# Substitutions at a nanobody interface: DUF4123 domain-containing protein from *Halomonas*

The target is a DUF4123 domain-containing protein from *Halomonas*.

Target sequence: MSSTWMMIDGKLNPQAMQSLYTQGMAEEVRPILLGTPYAPIAASGPLLARIGDDSQLHEHWRANESPALHAWCLNSSLPALSLVAHWRRRLLLQGPQGRRLWLRYADARVITRGLAHAVFPRGFWHATTSLQLAANQGACSLLPEPDWEEPSTPTMTPHFSLGEQQLALLSPLSRTQEMPT

Starting nanobody, numbered straight along the chain: QVQLQESGGGLVQPGGSLRLSCAASGRTSDTLAMGWFRQAPGKGREFVASIDLYDGGTDYTDSVKGRFTISRDNAKNTMYLQMNNLKPEDTATYYCARLTDMYFRFSVEFWDHWGQGTQVTVSS

A model of the two together, with the target as the first chain:
């Protein structure tokens, strides 16, 4: 059975982890980094929140405001623990020259750019049936990949690689090669 | 605040070895990685190596792979760069730095605290 989850970036939403556990916000909360070596910064990482019809999180998402600023929704057939493992495998990528990179996939703007430029590798969307990048947009159905075999390891070691051009297209500043800091 | 102190630089012949140290002190709660950069005369700072403070993963620029090894000693809050088979092109001022943002870790502008540098000179 498919469940609806909201993906929330804890760095963009600094109080989201605290807010998500309050009554009426979400049916279940799964911080992706909790239970990993990065557990001390789990509140700043990607957060999954299972949502039902009565979840108050929908209203914040519709308004594009904390704790759901730039959040997005997905429907997945995976049980919760498998879904957490799925997204842990996609957080650290192998970049150019073998360097490890963090993908900010909990930011809907990153997902929007990645889909628009077809930069996500094969298998990235395994068991994800649909997604909705903003409340004012329609849901997007994803094609199944029946030949894909999901890695069984729960570790955060890189399972996917992106080249320099693909990474630039995912950046919030993909039009500009250099950034002021 | 974070304070970084490099040591271990010096003059060495080609093929020789040096070990650089970077002692970190102060508040490190936001630090995700530590790294080494180098700057040859007349050039910009370039990435050499990094180590992730949470999972121990390492990265190296291509020109030093197999010759340099980055490591850390958590008990001493110290990072090391073991440099073997040194070449004249490794001559530079070496800087220790820290990273607090996981997004654009390749660019020098995302490393926010720097040591004063230690000179490495490889002379034939």
């Amino acid at each position: 059975m498919s469940s609806t989850w909201m993906m929330i970036d804890g760095k963009l939403n600094p109080q989201a982890m605290q807010s998500l556990y309050t009554q009426g916000m979400a049916e279940e909360v799964r911080p992706i980094l909790l239970g990993t070596p990065y557990a001390p910064i789990a509140a700043s990482g990607p957060l999954l929140a299972r949502i039902g019809d009565d979840s108050q999180l929908h209203e914040h998402w519709r308004a594009n405001e904390s704790p759901a600023l730039h959040a997005w929704c997905l429907n997945s057939s995976l049980p919760a623990l498998s879904l957490v493992a799925h997204w842990r495998r996609r957080l650290l990528l192998q970049g150019p020259q073998g360097r490890r990179l963090w993908l900010r996939y909990a930011d809907a703007r990153v997902i929007t750019r990645g889909l628009a430029h077809a930069v996500f590798p094969r298998g990235f969307w395994h068991a994800t049936t649909s997604l909705q990048l903003a409340a004012n947009q329609g849901a997007c159905s994803l094609l199944p990949e029946p030949d894909w075999e999901e890695p069984s390891t729960p570790t955060m070691t890189p399972h996917f690689s992106l080249g320099e051009q693909q990474l630039a297209l995912l950046s919030p500043l993909s039009r500009t090669q250099e950034m002021p800091t | 605040q974070v304070q970084l102190q490099e040591s271990g630089g010096g003059l060495v012949q080609p093929g020789g070895s040096l070990r650089l140290s970077c002692a970190a002190s102060g508040r490190t709660s936001d630090t995700l990685a530590m790294g080494w950069f180098r700057q040859a005369p007349g050039k910009g700072r370039e990435f050499v190596a990094s180590i992730d403070l949470y999972d121990g993963g390492t990265d190296y620029t291509d020109s030093v792979k197999g010759r340099f090894t980055i490591s850390r000693d958590n008990a001493k809050n110290t990072m090391y760069l073991q440099m073997n088979n040194l070449k004249p092109e490794d001559t530079a001022t070496y800087y220790c730095a820290r990273l607090t943002d996981m997004y654009f870790r390749f660019s020098v502008e995302f490393w926010d605290h720097w040591g004063q540098g230690t000179q490495v000179t490889v002379s034939s």

The structures here are computed, not measured, and so is every effect on binding, judged from how a structure prediction model rated the interface.

## Step 1: S107W

The substitution S107W swaps a small polar serine in CDR3 for a large aromatic tryptophan. Predicted binding is about the same, so the starting design stays the best design so far. S107 has no steady contact with the target, while W107 rests against the target's L167. Nearby, the binder's Y103 trades the target's P172 for its W102, and the binder's F110 gains L173. The contacts don't explain why this extra packing brings no predicted benefit.

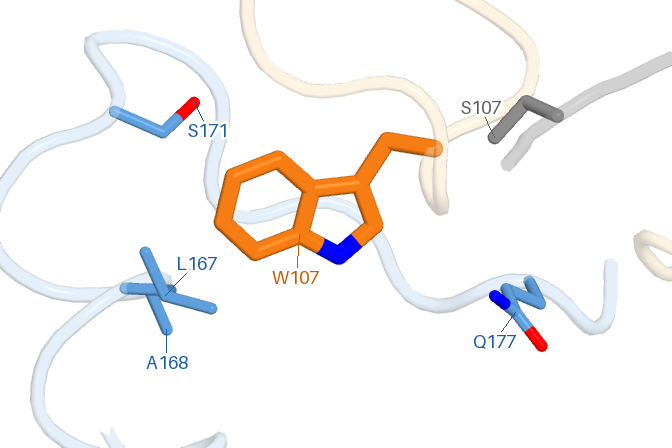
Close-up of S107W with the target's L167, A168, S171 and Q177; the old side chain is gray, the new one orange and the target's residues blue. Dashes in these pictures mark polar contacts in a single prediction; the description keeps to bonds found in a majority of the models.

## Step 2: F104Y

Also in CDR3, F104Y adds a hydroxyl group to an aromatic ring. Predicted affinity hardly moves, and the starting design is kept. F104 lies against the target's S171, whereas Y104 has no steady partner on the target. Since losing that contact costs nothing noticeable, the phenylalanine probably contributes little here.

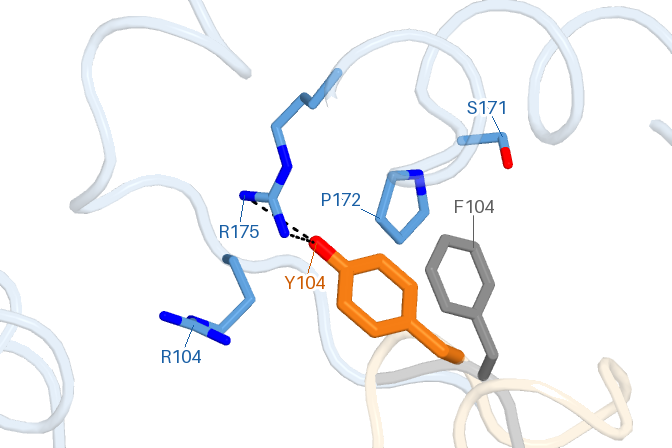
Close-up of F104Y with the target's R104, S171, P172 and R175.

## Step 3: L32Y and G57Y

Two substitutions arrive together: L32Y in CDR1 and G57Y in CDR2. Predicted binding is far stronger, and the pair becomes the best design so far. L32 only grazes the target's I41, but Y32 packs firmly against it. G57 has no side chain to offer the target's R100, while Y57 lays its ring against that arginine. A likely reason is that both tyrosines bring large aromatic surfaces to places that were poorly filled. Since they come as a pair, neither can be given the credit alone.

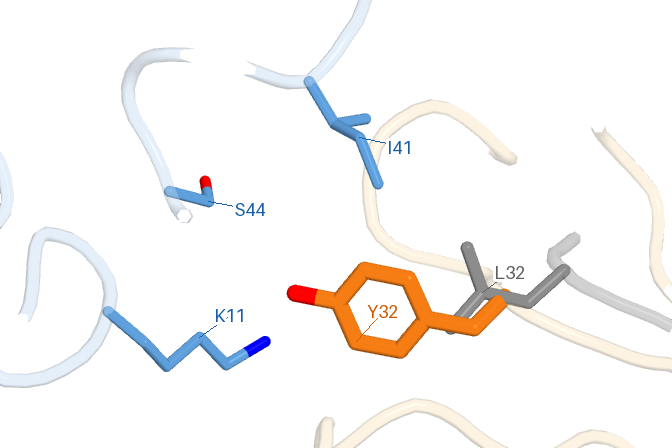
Close-up of L32Y with the target's K11, I41 and S44.

## Step 4: Y54I and F106I

Here Y54I in CDR2 is combined with F106I in CDR3, and both replace an aromatic ring with a smaller, branched aliphatic side chain. Predicted affinity decreases sharply; the design from step 3 remains the best design so far. Y54 touches the target's Y38, P40 and I41, while I54 reaches only P37 and Y38. F106 covers R99 and L101, but I106 makes only slight contact with R99. The binder also shifts in its modelled position, and Y103 loses a hydrogen bond to the backbone of the target's L170. The loss of two aromatic rings plausibly explains the drop, though the shares of the two positions can't be separated.

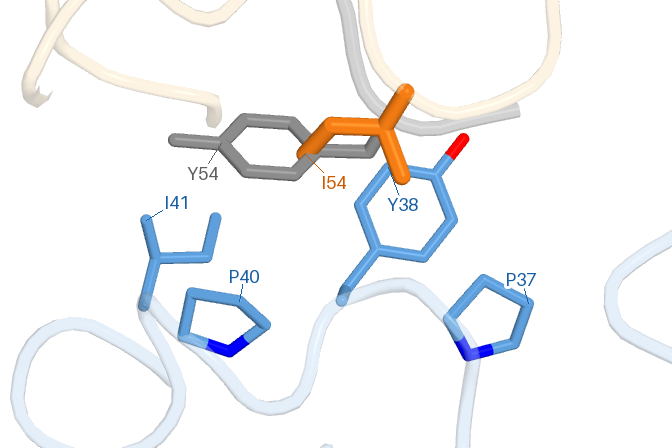
Close-up of Y54I with the target's P37, Y38, P40 and I41.

## Step 5: D30G and Y54D

D30G in CDR1 removes a charged side chain, and Y54D in CDR2 replaces an aromatic one with a small acid. Together they make predicted binding far weaker, and they are not carried forward. D30 sits only loosely near the target's K11, whereas Y54 lies against Y38, P40 and I41. The model can't place either new residue reliably. Aspartate has no ring with which to cover those three residues, which may account for much of the loss, but the pairing leaves the contribution of D30G open.

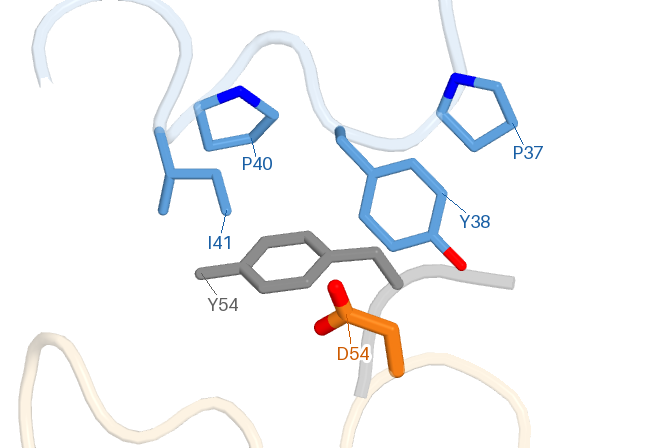
Close-up of Y54D with the target's P37, Y38, P40 and I41.

## Step 6: Y57G and T100K

Y57G returns position 57 in CDR2 to the glycine of the starting design, and T100K puts a positive charge into CDR3. Predicted binding is weaker, so the best design so far keeps Y57 and T100. Y57 packs against the target's R100, and G57 barely reaches it. The backbone of T100 hydrogen-bonds to the target's K11; K100 loses that bond. Some contacts appear elsewhere as the binder shifts, including D59 against R100, but they don't make up the difference. Losing the tyrosine ring is one plausible cause, and placing lysine near another lysine is a second; this pair can't tell them apart.

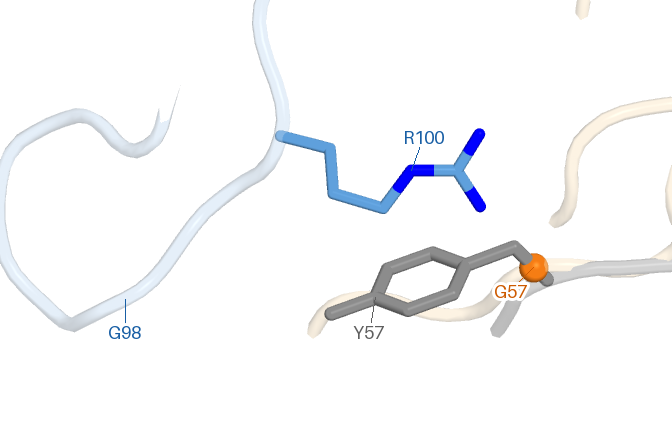
Close-up of Y57G with the target's G98 and R100.

## Step 7: D55N and D59S

Both substitutions, D55N and D59S, remove a negative charge from CDR2. Predicted affinity decreases, and the two aspartates stay in the best design so far. D55 forms a salt bridge with the target's R100; N55 still touches P37 and gains a hydrogen bond to Y38, but the salt bridge is gone. D59 lies against R99, while the side chain of S59 hydrogen-bonds to the backbone of G98 instead. The binder's D52 loses its own salt bridge with R100 as well. Neutral side chains probably suit this arginine-rich patch less well than acidic ones, although the separate effects remain unknown.

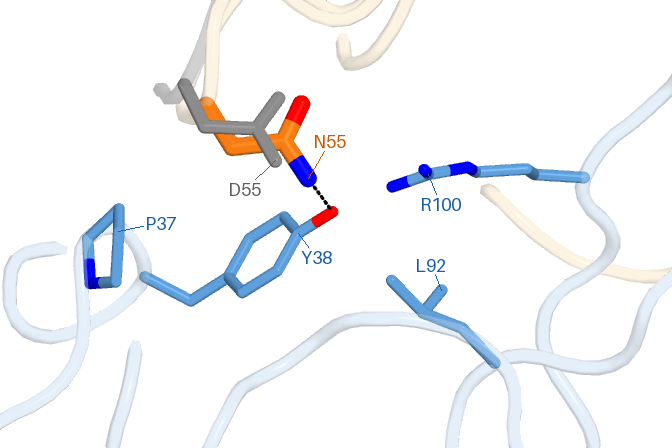
Close-up of D55N with the target's P37, Y38, L92 and R100.

## Step 8: M102P

M102P replaces a flexible methionine in CDR3 with a rigid proline. Predicted binding is stronger, and this becomes the best design so far. Both residues pack against the target's W102, so the local contact is kept. The changes lie mostly elsewhere: the binder's Y32 moves from I41 to Y38 and hydrogen-bonds to W102, and Y54 adds P37 to its contacts. D55 loses P37, and Y103 loses its hydrogen bond to the backbone of L170. Proline may help by restricting the loop, but the contacts alone can't confirm that.

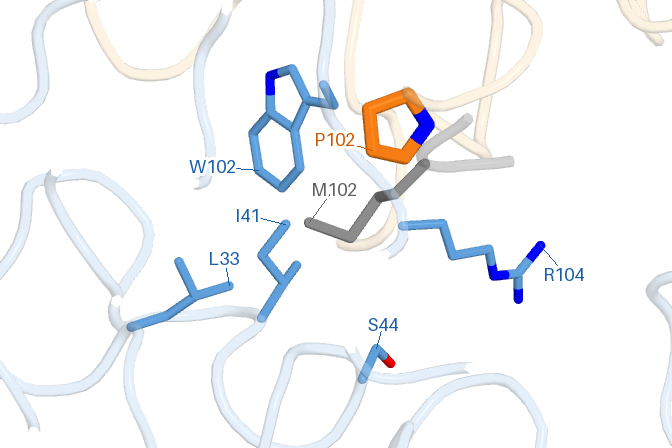
Close-up of M102P with the target's L33, I41, S44, W102 and R104.

## Step 9: F106D

With F106D, an aromatic side chain in CDR3 gives way to a short acidic one. Predicted affinity is essentially unchanged, and F106 is retained. The phenylalanine packs against the target's R99 and L101, while D106 forms a salt bridge with R99. One kind of contact seems to replace the other: hydrophobic cover is lost, but opposite charges now meet.

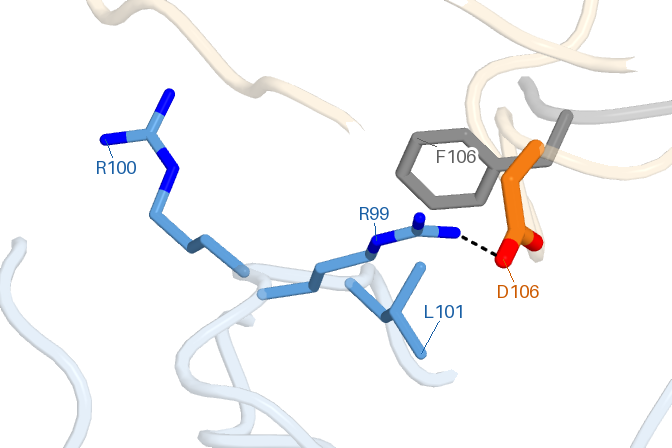
Close-up of F106D with the target's R99, R100 and L101.

## Step 10: F104R and S107W

F104R and S107W change two CDR3 positions at once, one to a long positive side chain and the other to a large aromatic. Predicted binding is stronger, and both substitutions join the best design so far. In this design F104 touches the target's P172 and E178. The new R104 of the binder forms a salt bridge with E178 and hydrogen-bonds to the backbone of R175, despite sitting near the target's own R104. S107 has no steady contact, and W107 now packs against E178. Elsewhere, Y57 gains a hydrogen bond to the backbone of R100, and D59 a salt bridge with R99. The attraction between arginine and glutamate is a likely contributor. S107W alone makes no difference in step 1, but that was in an earlier design, so the credit still belongs to the pair.

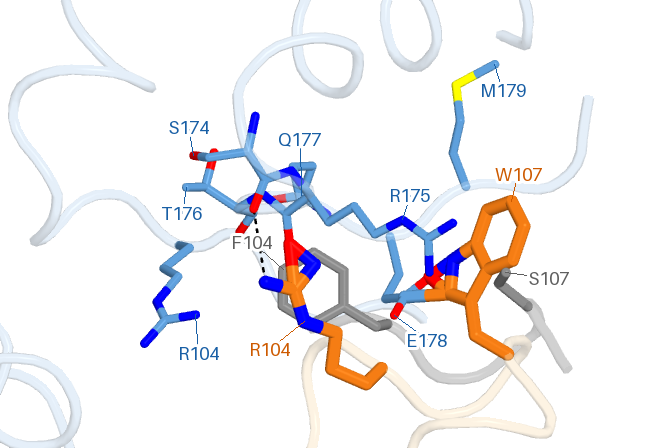
Close-up of F104R and S107W with the target's R104, S174, R175, T176, Q177, E178 and M179.

## Step 11: F110L

Near the end of CDR3, F110L replaces an aromatic ring with a smaller aliphatic side chain. Predicted binding is weaker, so F110 stays. The phenylalanine lies against the target's R175, and L110 finds no steady contact. The neighboring E109 also loses its salt bridge with R175. Leucine is probably too small, and lacks the ring, to hold this arginine in the same way.

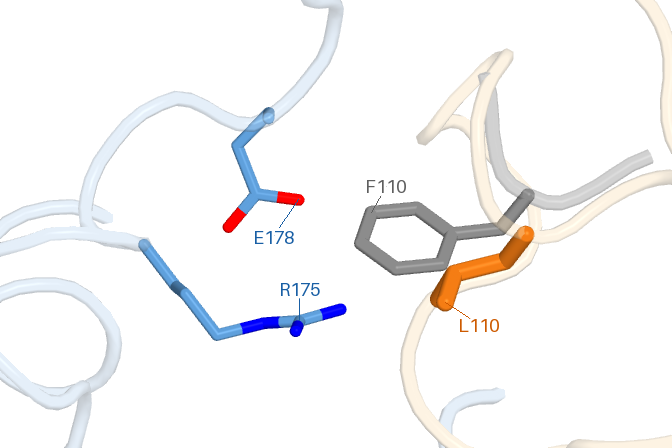
Close-up of F110L with the target's R175 and E178.

## Step 12: Y54K

Y54K puts a long, positively charged lysine at position 54 in CDR2. Predicted affinity falls steeply, and the tyrosine is kept. Y54 touches the target's P37, Y38, P40 and I41, a broad set of contacts for one side chain. The model finds no dependable placement for K54. Here the substitution stands alone, so the loss can be assigned to this position. Like isoleucine and aspartate before it, lysine has no aromatic ring, which is the simplest explanation.

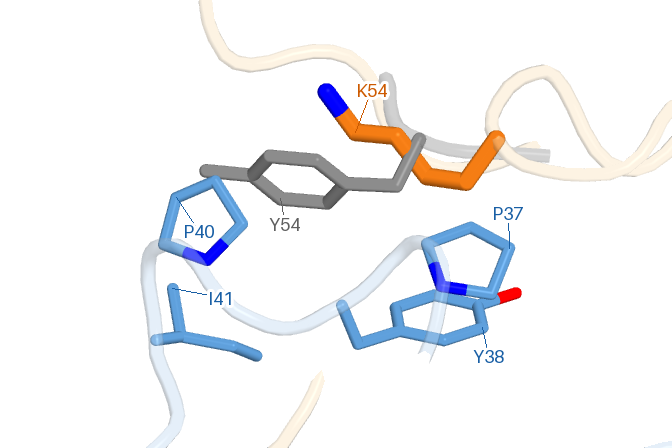
Close-up of Y54K with the target's P37, Y38, P40 and I41.

## Step 13: Y103F and F110L

Y103F, which removes a hydroxyl group, is paired with F110L, both in CDR3. Predicted binding is far weaker, and neither is adopted. F103 keeps the tyrosine's contacts with the target's W102, L103 and R104. L110 again loses R175. In addition, the binder's R104 loses its hydrogen bond to the backbone of R175, and F106 no longer touches P180. The missing ring at position 110 fits the direction of the result, but the pair fares worse than F110L alone, and the contacts don't show clearly why.

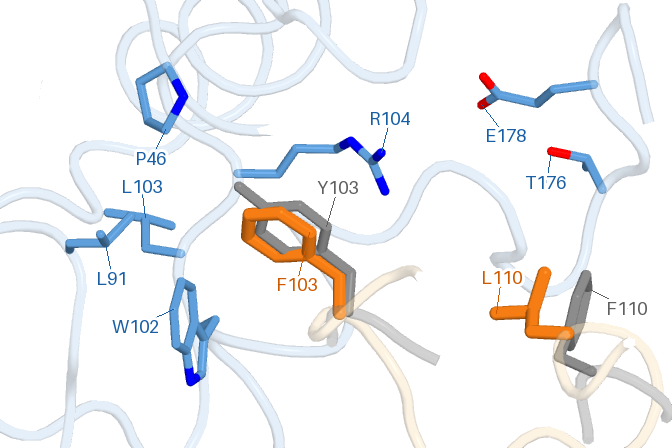
Close-up of Y103F and F110L with the target's P46, L91, W102, L103, R104, T176 and E178.

## Step 14: Y103R

At the same CDR3 position, Y103R brings in a positive charge. Predicted affinity decreases greatly, and Y103 remains in the best design so far. The tyrosine packs against the target's W102, L103 and R104. R103 gains a salt bridge with D9 and touches K11, but it also sits close to the target's R104. The binder shifts, and hydrogen bonds made by Y57, T100 and the binder's R104 are lost. Repulsion between like charges is a reasonable explanation, and the new salt bridge evidently doesn't compensate.

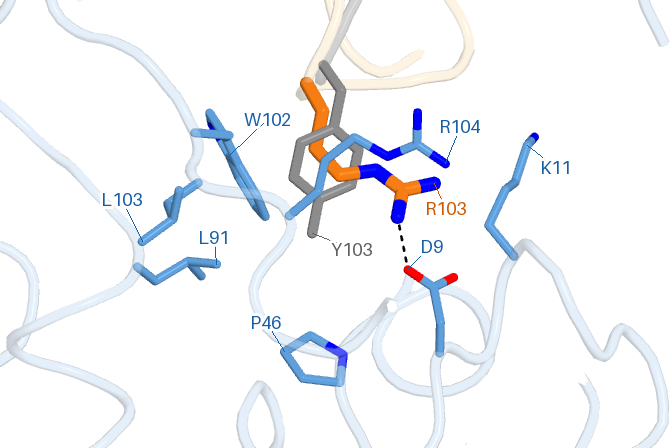
Close-up of Y103R with the target's D9, K11, P46, L91, W102, L103 and R104.

## Step 15: Y103F and F106D

This step joins Y103F and F106D, two CDR3 substitutions already met separately or in other company. Predicted binding is about level with the best design so far, which is left unchanged. F103 moves to a different set of neighbors, the target's L167, L170, S171 and P172, and its backbone bonds to that of W102. D106 keeps some contact with R99 and adds a salt bridge to it. Y32 loses its contacts with Y38 and W102, while D55 gains P37 and Y38. Gains and losses seem to balance, with the salt bridge a likely part of that.

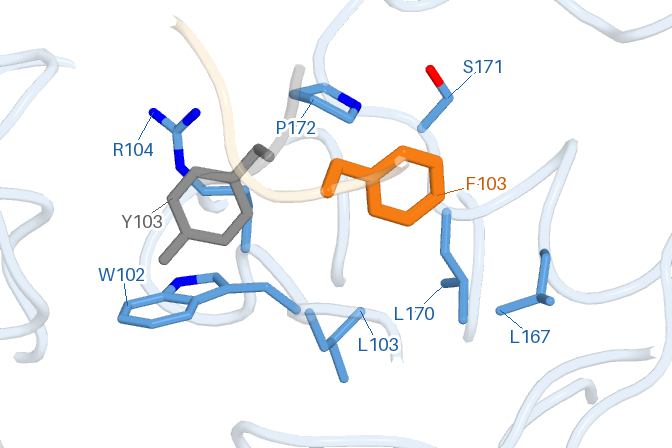
Close-up of Y103F with the target's W102, L103, R104, L167, L170, S171 and P172.

## Step 16: T58L and Y103F

T58L in CDR2 exchanges a polar side chain for a greasy one, alongside Y103F in CDR3. There is no real change in predicted affinity, and neither is carried forward. Position 58 has no steady contact with the target before or after. F103 keeps W102, L103 and R104 and adds P46 and L91. An aromatic ring remains at 103, which probably explains why little is lost.

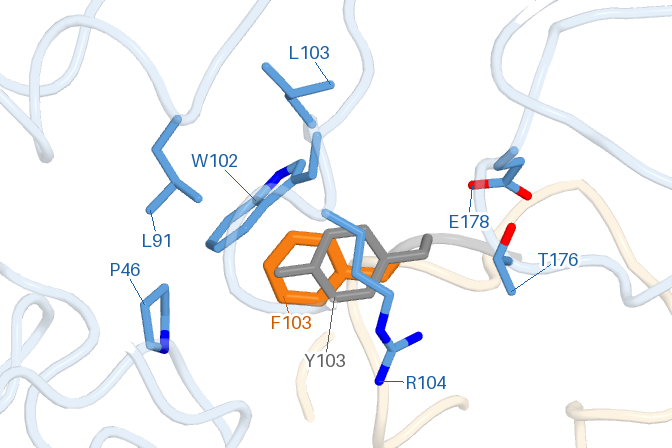
Close-up of Y103F with the target's P46, L91, W102, L103, R104, T176 and E178.

## Step 17: Y103F

Now Y103F is tested by itself. Predicted binding again stays about the same, and the best design so far keeps its tyrosine. F103 holds on to the target's W102, L103 and R104, and gains L91. The ring therefore appears to matter more than the hydroxyl group, which had no recorded hydrogen bond to lose here.

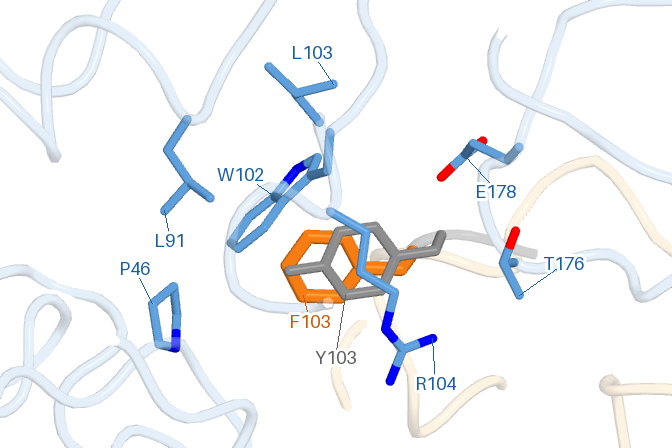
Close-up of Y103F with the target's P46, L91, W102, L103, R104, T176 and E178.

## Step 18: T100L and F106D

T100L and F106D replace a polar residue with a greasy one and an aromatic residue with an acidic one, both in CDR3. Predicted binding is weaker, and the best design so far stands. T100 hydrogen-bonds to the target's K11; with L100, only the backbone makes such a bond. F106 covers R99, L101 and P180, but D106 now comes only marginally near R99. In steps 9 and 15, where F106D is neutral, the aspartate forms a salt bridge with R99. Its absence here may leave the lost packing unpaid, though T100L could also be responsible.

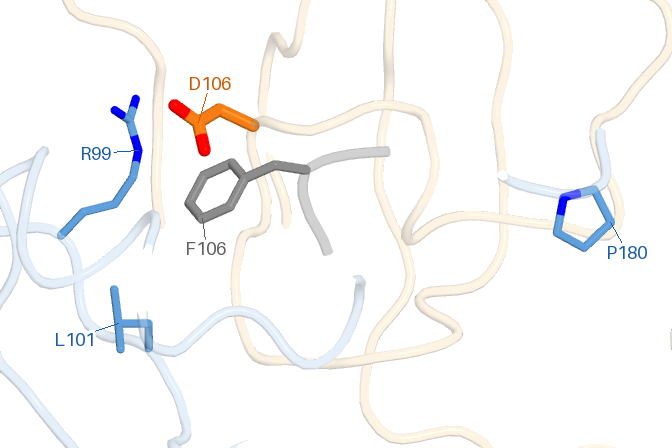
Close-up of F106D with the target's R99, L101 and P180.

## The best design overall

The best design overall is the one reached in step 10. It carries L32Y, G57Y, M102P, F104R and S107W, and its predicted binding is far stronger than that of the starting nanobody.

Best nanobody: QVQLQESGGGLVQPGGSLRLSCAASGRTSDTYAMGWFRQAPGKGREFVASIDLYDGYTDYTDSVKGRFTISRDNAKNTMYLQMNNLKPEDTATYYCARLTDPYRRFWVEFWDHWGQGTQVTVSS

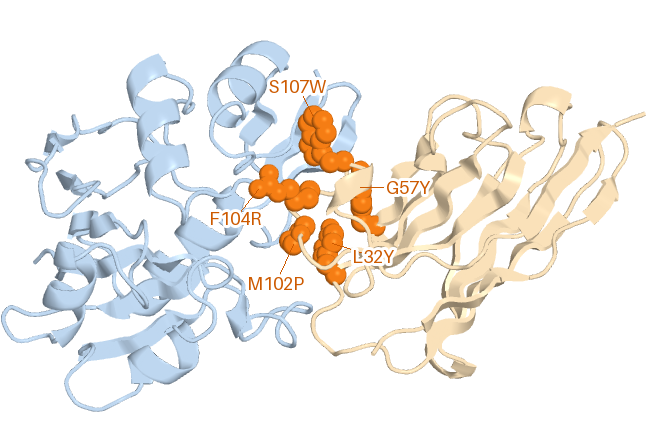
The whole complex, with the target in pale blue, the binder in pale orange and the side chains that differ from the start as orange spheres.

## What this target wants from a binder

The predictions favor aromatic side chains over the target's P37, Y38, P40 and I41. Position 54 is the clearest case: tyrosine serves well, lysine alone is strongly unfavorable, and isoleucine and aspartate appear only in pairs that also do badly. Tyrosines at 32 and 57 are favored together, but their separate shares are unknown.

The target's R99 and R100 call for acidic partners. D52, D55 and D59 supply them, and neutralizing D55 and D59 together weakens predicted binding. At 106, phenylalanine is suitable, and aspartate seems acceptable when it pairs with R99.

In CDR3, position 103 needs an aromatic ring near the target's W102, L103 and R104. Tyrosine and phenylalanine are equivalent when compared directly, while arginine is best avoided. Proline is favored over methionine at 102. Phenylalanine is preferred to leucine at 110, where it meets R175. Arginine at 104 and tryptophan at 107 are favored as a pair around E178. Threonine at 100 is the cautious choice beside K11, since lysine and leucine there were tried only with other changes.